# Side-chain swaps in a minibinder against CheD

The target was the probable chemoreceptor glutamine deamidase CheD from Bacillota.

Target sequence: MKKIRVKMADLNVGKEDDILITSGLGSCVGIALYDPRTKVGGLAHIMLPKAPNNRKNNNPAKYADTAIRLLLDELERARASKRRLVAKIAGGAQMFKFDNANSQMQIGARNAEAVKEILKKEKIKLLAEDVGKDYGRTMEFHLKDNKVLIKTVKGEDQVL

Starting minibinder: QEKKYRKEAEKIKKELIDAINNGDKKAAKKATDKFWKLYDKVPGLFTVYTRDALTYALAFAYQ

Modelled complex:
């Protein structure tokens, strides 16, 4: 019924007829969580693998660890059950190279690894992923049937 | 007004990239602040490449 856009470093939840969309996934990772019984789901667009320990975190959705915790809270508030959640993820590309060796820390790979580790720790089954490579992705999450469309500028759409 | 925003976006992209290449964390922090201010006004303005430059600048400056 409505398309809900999820900005970079943001997250949102929706109901059965909603479509959650996030674009501009380079090294960022899109995280789709879904309760197949209630058909409530949520989408987060994270940028970095872990929130800083020694700084106030003004935006929990920016970091994989705090974003997933917040998304779980929002899903429970929307009547999803953590026990039933399944996941699909996309992004974590390496599109950009810098002359500085430190800038080549493979942030995309680190994001994808962090997200998978947290999902495993939370006992959330990862059903499908489209991570890595060197191109940008748009993630379109259909809550009616848990289809995740991956759109790229060059390409063939992929269904997860 | 959209020409002005596009010119600003290209300047921000250059500032992000230059700050990382120069190892200048203060410049990186300033460029990320400029990015978020413009992104809040016109979220669709930035390409995936500029968004990725932002991500690297954040990692460089704050991680």
């Amino acid at each position: 019924m409505k398309k809900i856009r999820v900005k970079m470093a943001d997250l949102n939840v929706g109901k059965e007829d909603d479509i959650l969309i996030t674009s501009g996934l380079g090294s960022c990772v899109g995280i789709a969580l879904y309760d197949p019984r209630t058909k409530v789901g949520g989408l987060a667009h994270i940028m970095l693998p872990k929130a800083p320990n020694n700084r106030k975190n003004n935006n929990p959705a920016k970091y994989a660890d705090t974003a997933i915790r917040l998304l779980l809270d929002e899903l429970e508030r929307a009547r999803a059950s953590k026990r039933r959640l399944v996941a699909k993820i996309a992004g974590g590309a390496q599109m950009f190279k810098f002359d500085n060796a430190n800038s080549q820390m493979q942030i995309g790979a680190r994001n994808a690894e962090a997200v998978k580790e947290i999902l495993k720790k939370e006992k959330i089954k990862l059903l499908a992923e489209d991570v890595g490579k060197d191109y940008g992705r748009t993630m379109e999450f259909h809550l009616k049937d848990n289809k995740v469309l991956i759109k790229t500028v060059k390409g063939e759409d992929q269904v997860l | 007004q959209e020409k002005k925003y596009r010119k600003e976006a290209e300047k921000i992209k250059k500032e992000l990239i230059d700050a990382i290449n120069n190892g200048d964390k203060k410049a990186a922090k300033k460029a990320t602040d400029k990015f978020w201010k413009l992104y809040d006004k016109v979220p669709g303005l930035f390409t995936v490449y500029t968004r990725d430059a932002l991500t690297y600048a954040l990692a460089f400056a704050y991680q």

All structures and binding effects described here were computed, and none was measured in an experiment.

## 1. F35L and Y56R

The first mutant, F35L with Y56R, was predicted to diminish binding sharply. In the binder's second helix, Phe35 had rested against target Met8, but the smaller leucine found no lasting partner. In the third helix, Arg56 kept the tyrosine's contacts with target Phe98 and Ile107 and added Phe96 and Met105. That placed a charge among nonpolar groups, a plausible cost, though either swap could have been responsible.

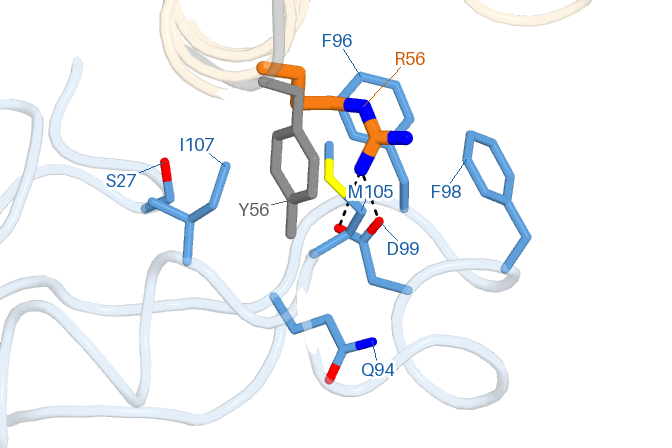
Y56R, with the old side chain in gray, the new one in orange and target residues including Phe96, Phe98, Met105 and Ile107 in blue. The close-ups each come from a single predicted structure, whose polar contacts are dashed; the description keeps to bonds found in a majority of the models.

## 2. I17L

With I17L, predicted binding was essentially unchanged, and the starting design remained the baseline. Ile17, in the binder's first helix, had touched target Phe96. Leucine also reached Phe98, while binder Asn21 lost its hydrogen bond to the backbone of target Asp99. These aromatic rings seemed content with either aliphatic isomer.

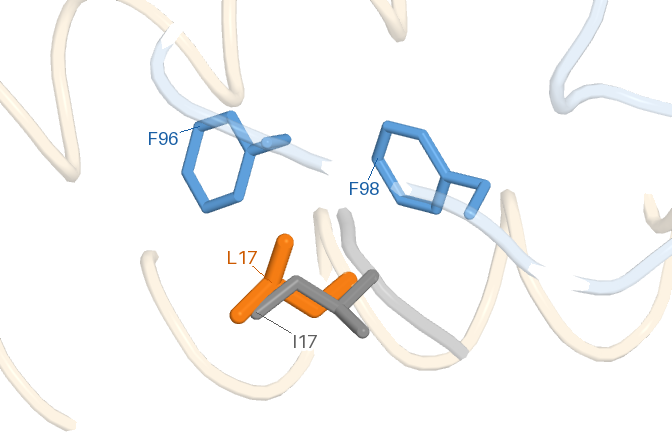
I17L beside target Phe96 and Phe98.

## 3. A59K

The modelled interaction got weaker with A59K. Ala59, late in the binder's third helix, had sat against target Ile107. Lysine kept that contact and added Leu48, but it brought a positive charge close to target Arg110. Repulsion may have outweighed the extra packing.

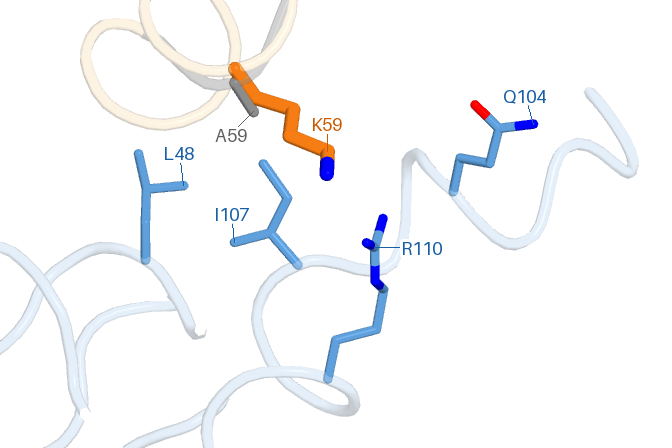
A59K near target Leu48, Ile107 and Arg110.

## 4. V48W

V48W gave a predicted loss. Binder Val48, early in the third helix, had nestled against the target's loop residues Gly24, Met95 and Gly136. Tryptophan still met the glycines, but both it and neighboring Tyr49 lost touch with Met95. The large ring probably fitted this spot less well than a compact side chain.

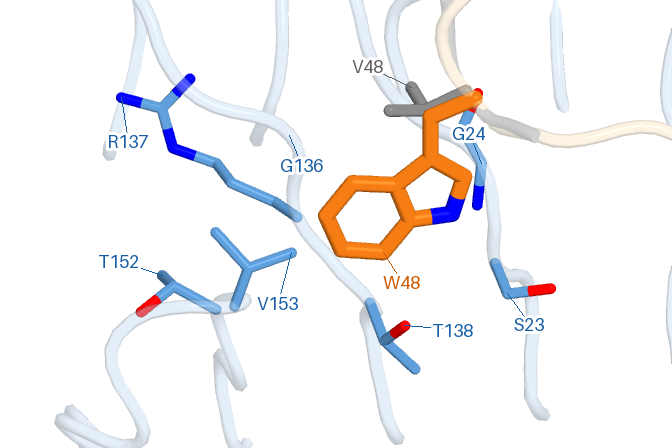
V48W with target residues including Gly24 and Gly136.

## 5. Y56T and L58W

Combining Y56T and L58W made the modelled interaction much weaker. Binder Thr56 retained target Phe98 but no longer reached Ile107, and Trp58 traded the leucine's contact with target Met47 for Leu48 and Lys62. Binder Asp52 also stopped packing against target Gly26 and Ser27. Shrinking one residue and enlarging another may have reseated the third helix.

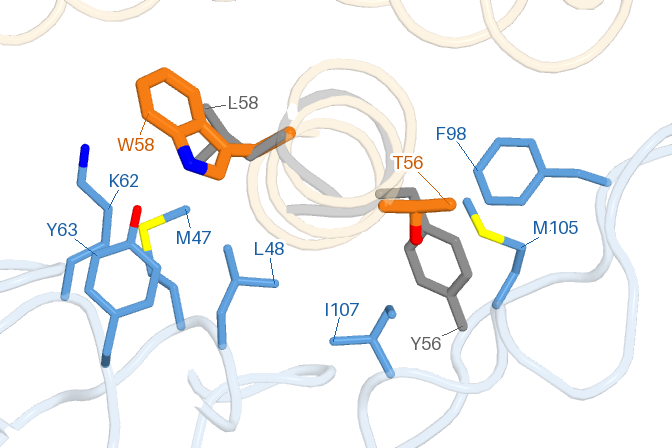
Y56T and L58W among target Met47, Leu48, Lys62, Phe98 and Ile107.

## 6. Q63Y

Q63Y, at the binder's C-terminus, was predicted to diminish binding. Glutamine and tyrosine each formed a hydrogen bond to the backbone of target Lys50, so the contacts left this result unexplained.

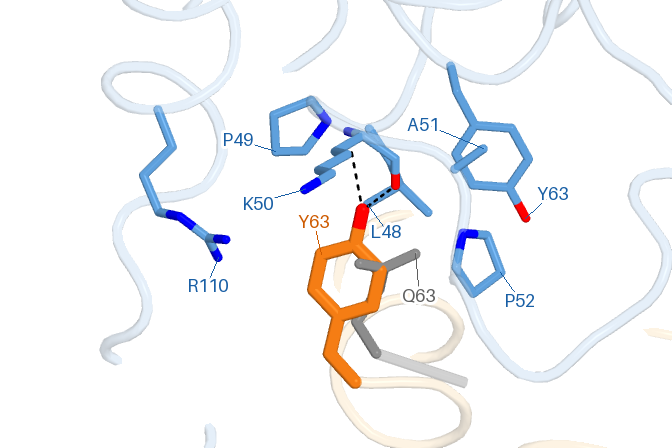
Q63Y near target Lys50, Ala51 and Pro52.

## 7. V48R

A large predicted loss followed V48R. Binder Arg48 held on to target Met95 but gave up the valine's contacts with Gly24 and Gly136. Like tryptophan, it kept only part of the original packing, suggesting that a small nonpolar residue suited the site better than a long, charged one.

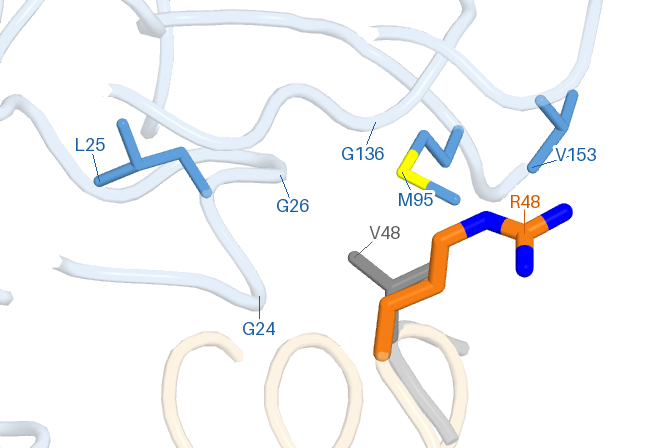
V48R with target Gly24, Met95 and Gly136.

## 8. Y39M and Y56V

The mutant carrying Y39M and Y56V was predicted to diminish binding greatly. Tyr39, in the binder's second helix, had lain against target Lys7 and Met8 and hydrogen-bonded to the Met8 backbone. Methionine, with no hydroxyl, kept only the packing on Met8. Binder Val56, like threonine before it, touched target Phe98 but fell short of Ile107. Losing either tyrosine could have mattered.

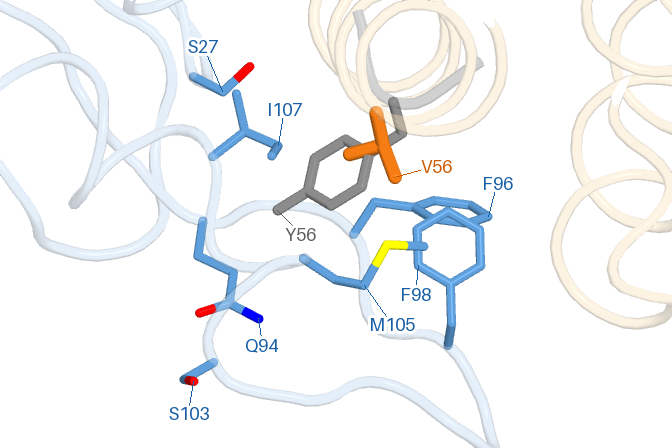
Y56V with target residues including Phe98 and Ile107.

## 9. Y39G

On its own, Y39G made the modelled interaction far weaker. Glycine kept none of binder Tyr39's contacts with target Lys7 and Met8, and nearby binder Pro43 also left Lys7. This single swap pointed to the tyrosine as an anchor, although glycine may also have destabilized the helix.

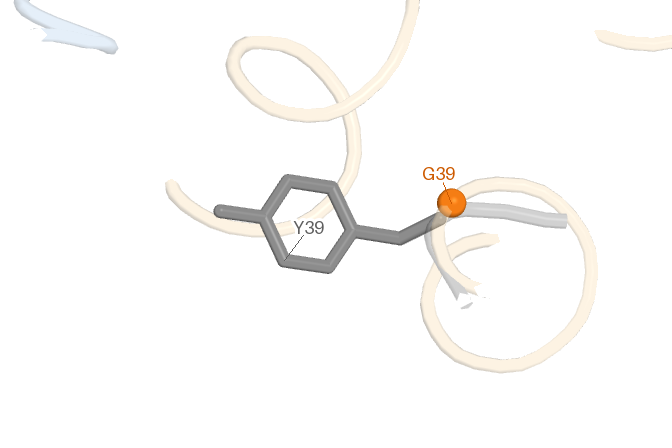
Y39G, with the old binder laid onto the new pose and no target residue close enough to be drawn.

## 10. L54Y

L54Y produced a predicted loss. Tyrosine touched target Met8 and Met47 just as binder Leu54 had, but Trp36, in the adjacent binder helix, lost contact with both methionines. The larger ring may have crowded the tryptophan out of their shared hydrophobic patch.

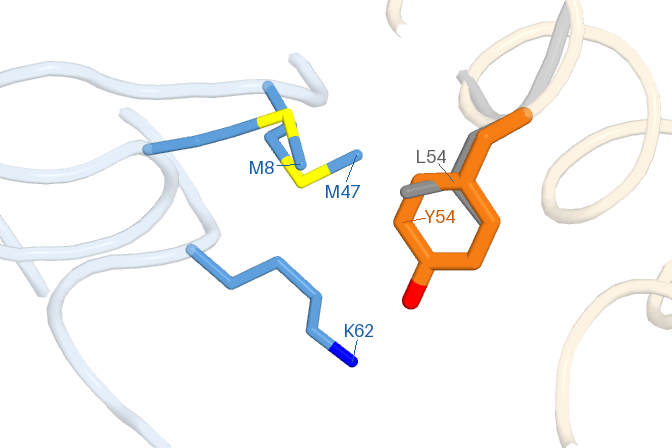
L54Y beside target Met8, Met47 and Lys62.

## 11. R51E and L58E

Together, R51E and L58E were predicted to boost binding, and this mutant became the baseline. Binder Glu51 still touched target Met8, though it gave up the arginine's packing on Gly24 and hydrogen bond to the Ser23 backbone. Binder Glu58 preserved the leucine's contact with target Met47 and formed a salt bridge with Lys62, on a target helix. Another salt bridge appeared between binder Asp40 and target Lys7. A more acidic binder probably complemented these lysines, but neither swap was tested alone.

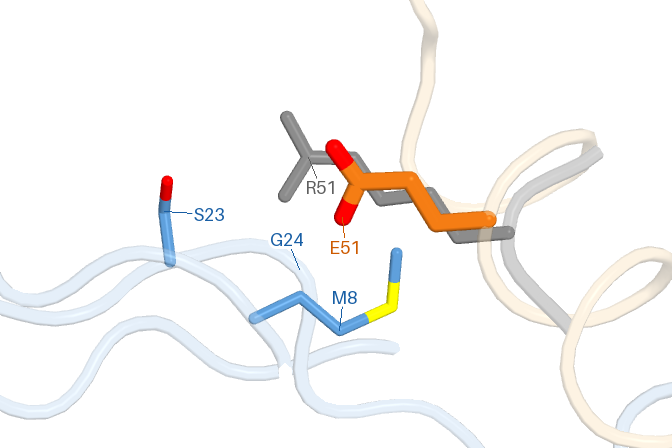
R51E near target Met8, Ser23 and Gly24.

## 12. V48N and E51D

Against the new baseline, V48N with E51D brought a large predicted loss. Binder Asn48 lost the valine's hold on target Gly24 and Met95, and Asp51 no longer reached target Met8. The salt bridge to target Lys7 vanished as well. Short polar side chains seemed poor substitutes where hydrocarbon had done the packing.

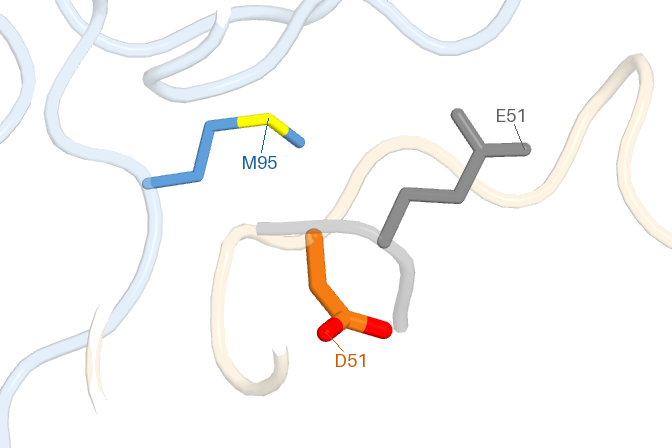
E51D and target Met95, with the old binder laid onto the new pose.

## 13. W36D and A59I

The modelled interaction got much weaker when W36D was paired with A59I. Binder Trp36 had covered target Met8 and Met47, whereas aspartate made no stable contact, and the Lys7 salt bridge disappeared. Binder Ile59 added target Leu48 to the alanine's contact with Ile107. Stripping a large ring from the methionines was a likely cost, but extra bulk at position 59 could also have hurt, as lysine there had suggested.

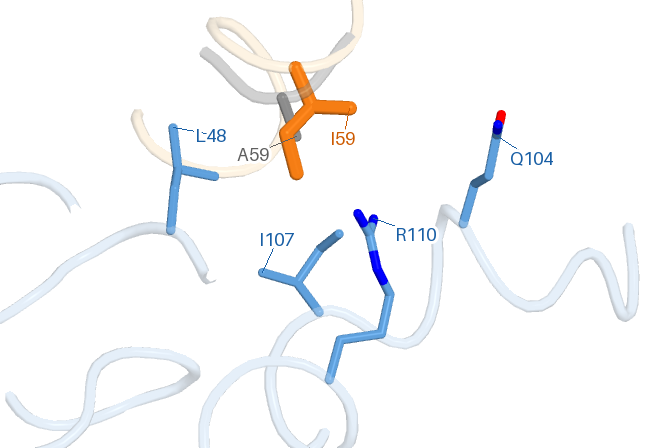
A59I near target Leu48, Ile107 and Arg110.

## 14. D52N

D52N was predicted to diminish binding. In the middle of the binder's third helix, Asp52 had hydrogen-bonded to the side chain and backbone of target Ser27. Asparagine kept that bonding but lost the packing against Gly26, Ser27 and Phe96. A charged carboxylate is generally a better hydrogen-bond acceptor than an amide, and may have seated more snugly against this loop.

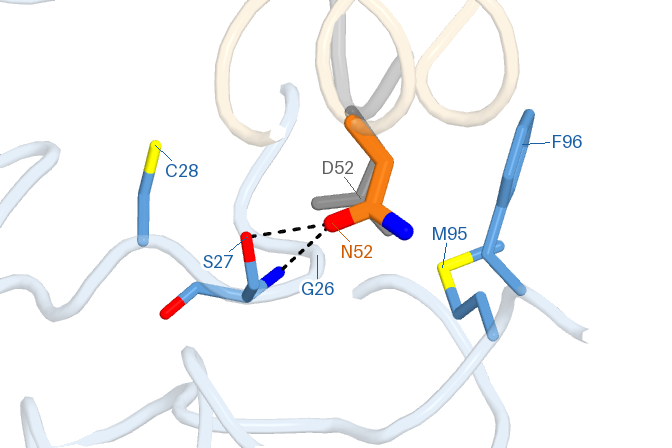
D52N with target Gly26, Ser27 and Phe96.

## 15. N21A and E58Q

A predicted loss came with N21A and E58Q. In the baseline, binder Asn21 had made a backbone hydrogen bond with target Asn100, which alanine merely grazed. Binder Gln58 replaced the salt bridge to target Lys62 with a hydrogen bond and left Met47. This was consistent with a useful charge at position 58, though the accompanying swap prevented a clean test.

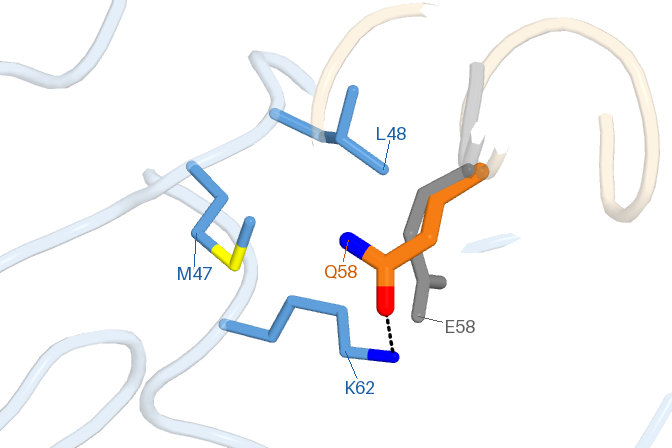
E58Q beside target Met47, Leu48 and Lys62.

## 16. Y49K

Y49K left the modelled interaction about as strong as before, and the baseline stayed. Binder Tyr49 had leaned on target Phe96, and lysine touched both Phe96 and Met95. Its hydrocarbon stem could apparently stand in for the ring.

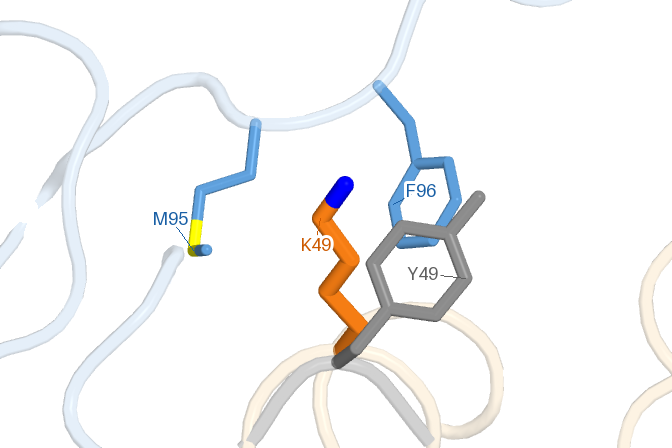
Y49K against target Met95 and Phe96.

## 17. T55V

The modelled interaction got stronger with T55V, which was carried into the baseline. Thr55, in the binder's third helix, had touched target Met47, and valine added Ile107. Binder Ile20 also gained packing and a backbone hydrogen bond with target Asn102, while binder Tyr49 left Phe96. Valine has nearly threonine's shape, with a methyl in place of the hydroxyl, so it probably matched these nonpolar neighbors without crowding them.

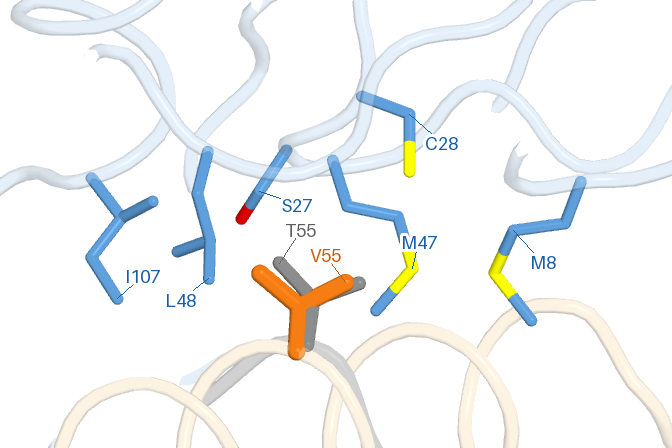
T55V with target residues including Met47 and Ile107.

## 18. Y49K and E51L

Adding Y49K and E51L made no appreciable difference to predicted binding, so neither was kept. Binder Lys49 touched target Met95 as the tyrosine had. Binder Leu51 retained target Met8 and added Gly24, while the Lys7 salt bridge was lost. Since Y49K alone had been neutral earlier, position 51 seemed not to require a negative charge.

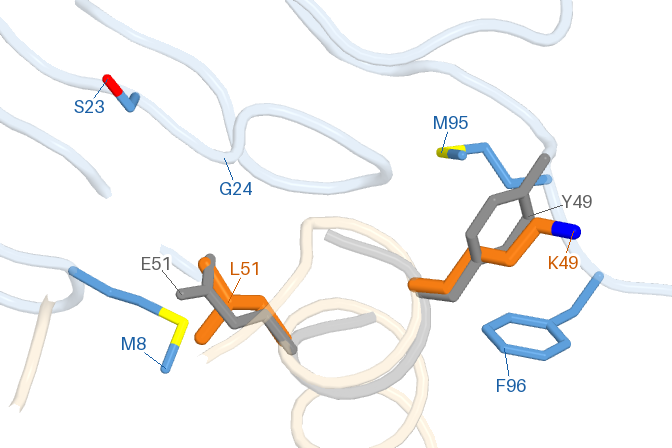
E51L and Y49K near target Met8, Gly24, Met95 and Phe96.

## 19. Y39L and Y49W

Y39L with Y49W was predicted to diminish binding substantially. Binder Leu39 kept none of the tyrosine's packing or hydrogen bonding at target Lys7 and Met8, and the Lys7 salt bridge went too. Binder Trp49 added target Phe96 to its Met95 contact. The earlier glycine mutant made the loss of Tyr39 the likelier cause, without clearing the tryptophan.

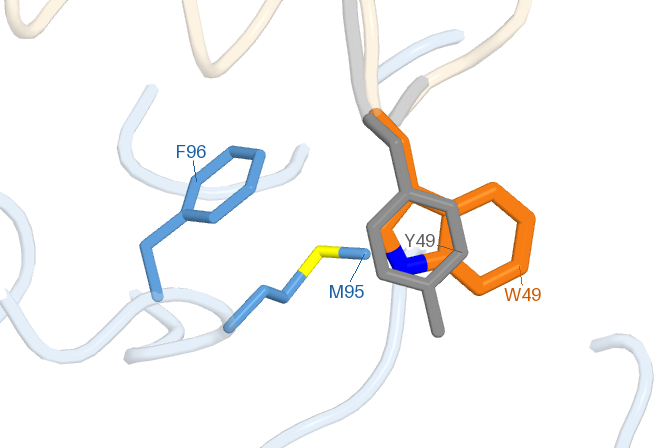
Y49W against target Met95 and Phe96.

## The resulting design

The best design was mutant 17, carrying R51E, T55V and L58E. It showed a large predicted gain over the starting minibinder, and its interface was modelled with confidence.

Final sequence: QEKKYRKEAEKIKKELIDAINNGDKKAAKKATDKFWKLYDKVPGLFTVYTEDALVYAEAFAYQ

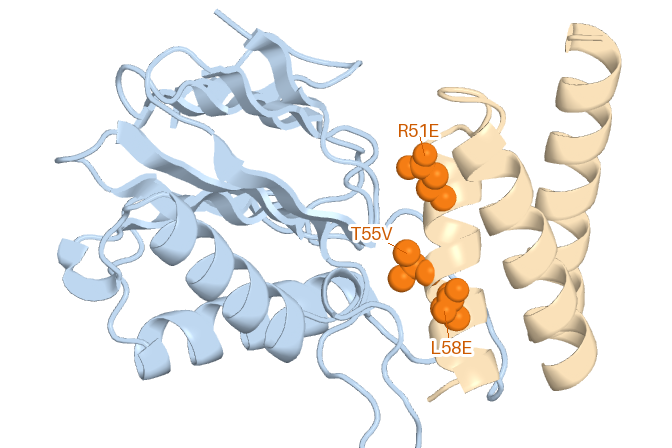
The whole final complex, with the target in pale blue, the binder in pale orange and the side chains that differ from the start as orange spheres.

## What the predictions favored against CheD

The predictions favored a well-fitted nonpolar surface over target Met8, Met47 and Ile107, supplied by binder Phe35, Trp36, Leu54 and Val55. Valine outperformed threonine at position 55, while enlarging Leu54 was unfavorable. Binder Tyr56 spanned target Phe98 and Ile107, and every mutant lacking it fared much worse, though Tyr56, Phe35 and Trp36 were only ever changed alongside another residue.

The favored polar contacts were binder Tyr39 bonding to the target's Met8 backbone, binder Asp52 engaging target Ser27, and acidic residues facing the target's lysines, with Glu58 at Lys62 and Asp40 at Lys7. Position 48 did best with compact, nonpolar valine. There was more freedom at binder position 17, which accepted leucine, at 49, which accepted lysine, and at 51, where glutamate or leucine could reach target Met8.

The models argued against removing Tyr39, neutralizing Asp52, putting bulky or polar residues at 48, placing a positive charge at 59 near target Arg110, or replacing the terminal glutamine with tyrosine. Extra contacts alone did not ensure a predicted gain, and side chains seemed to help most when they matched the target's local chemistry without displacing a useful neighbor.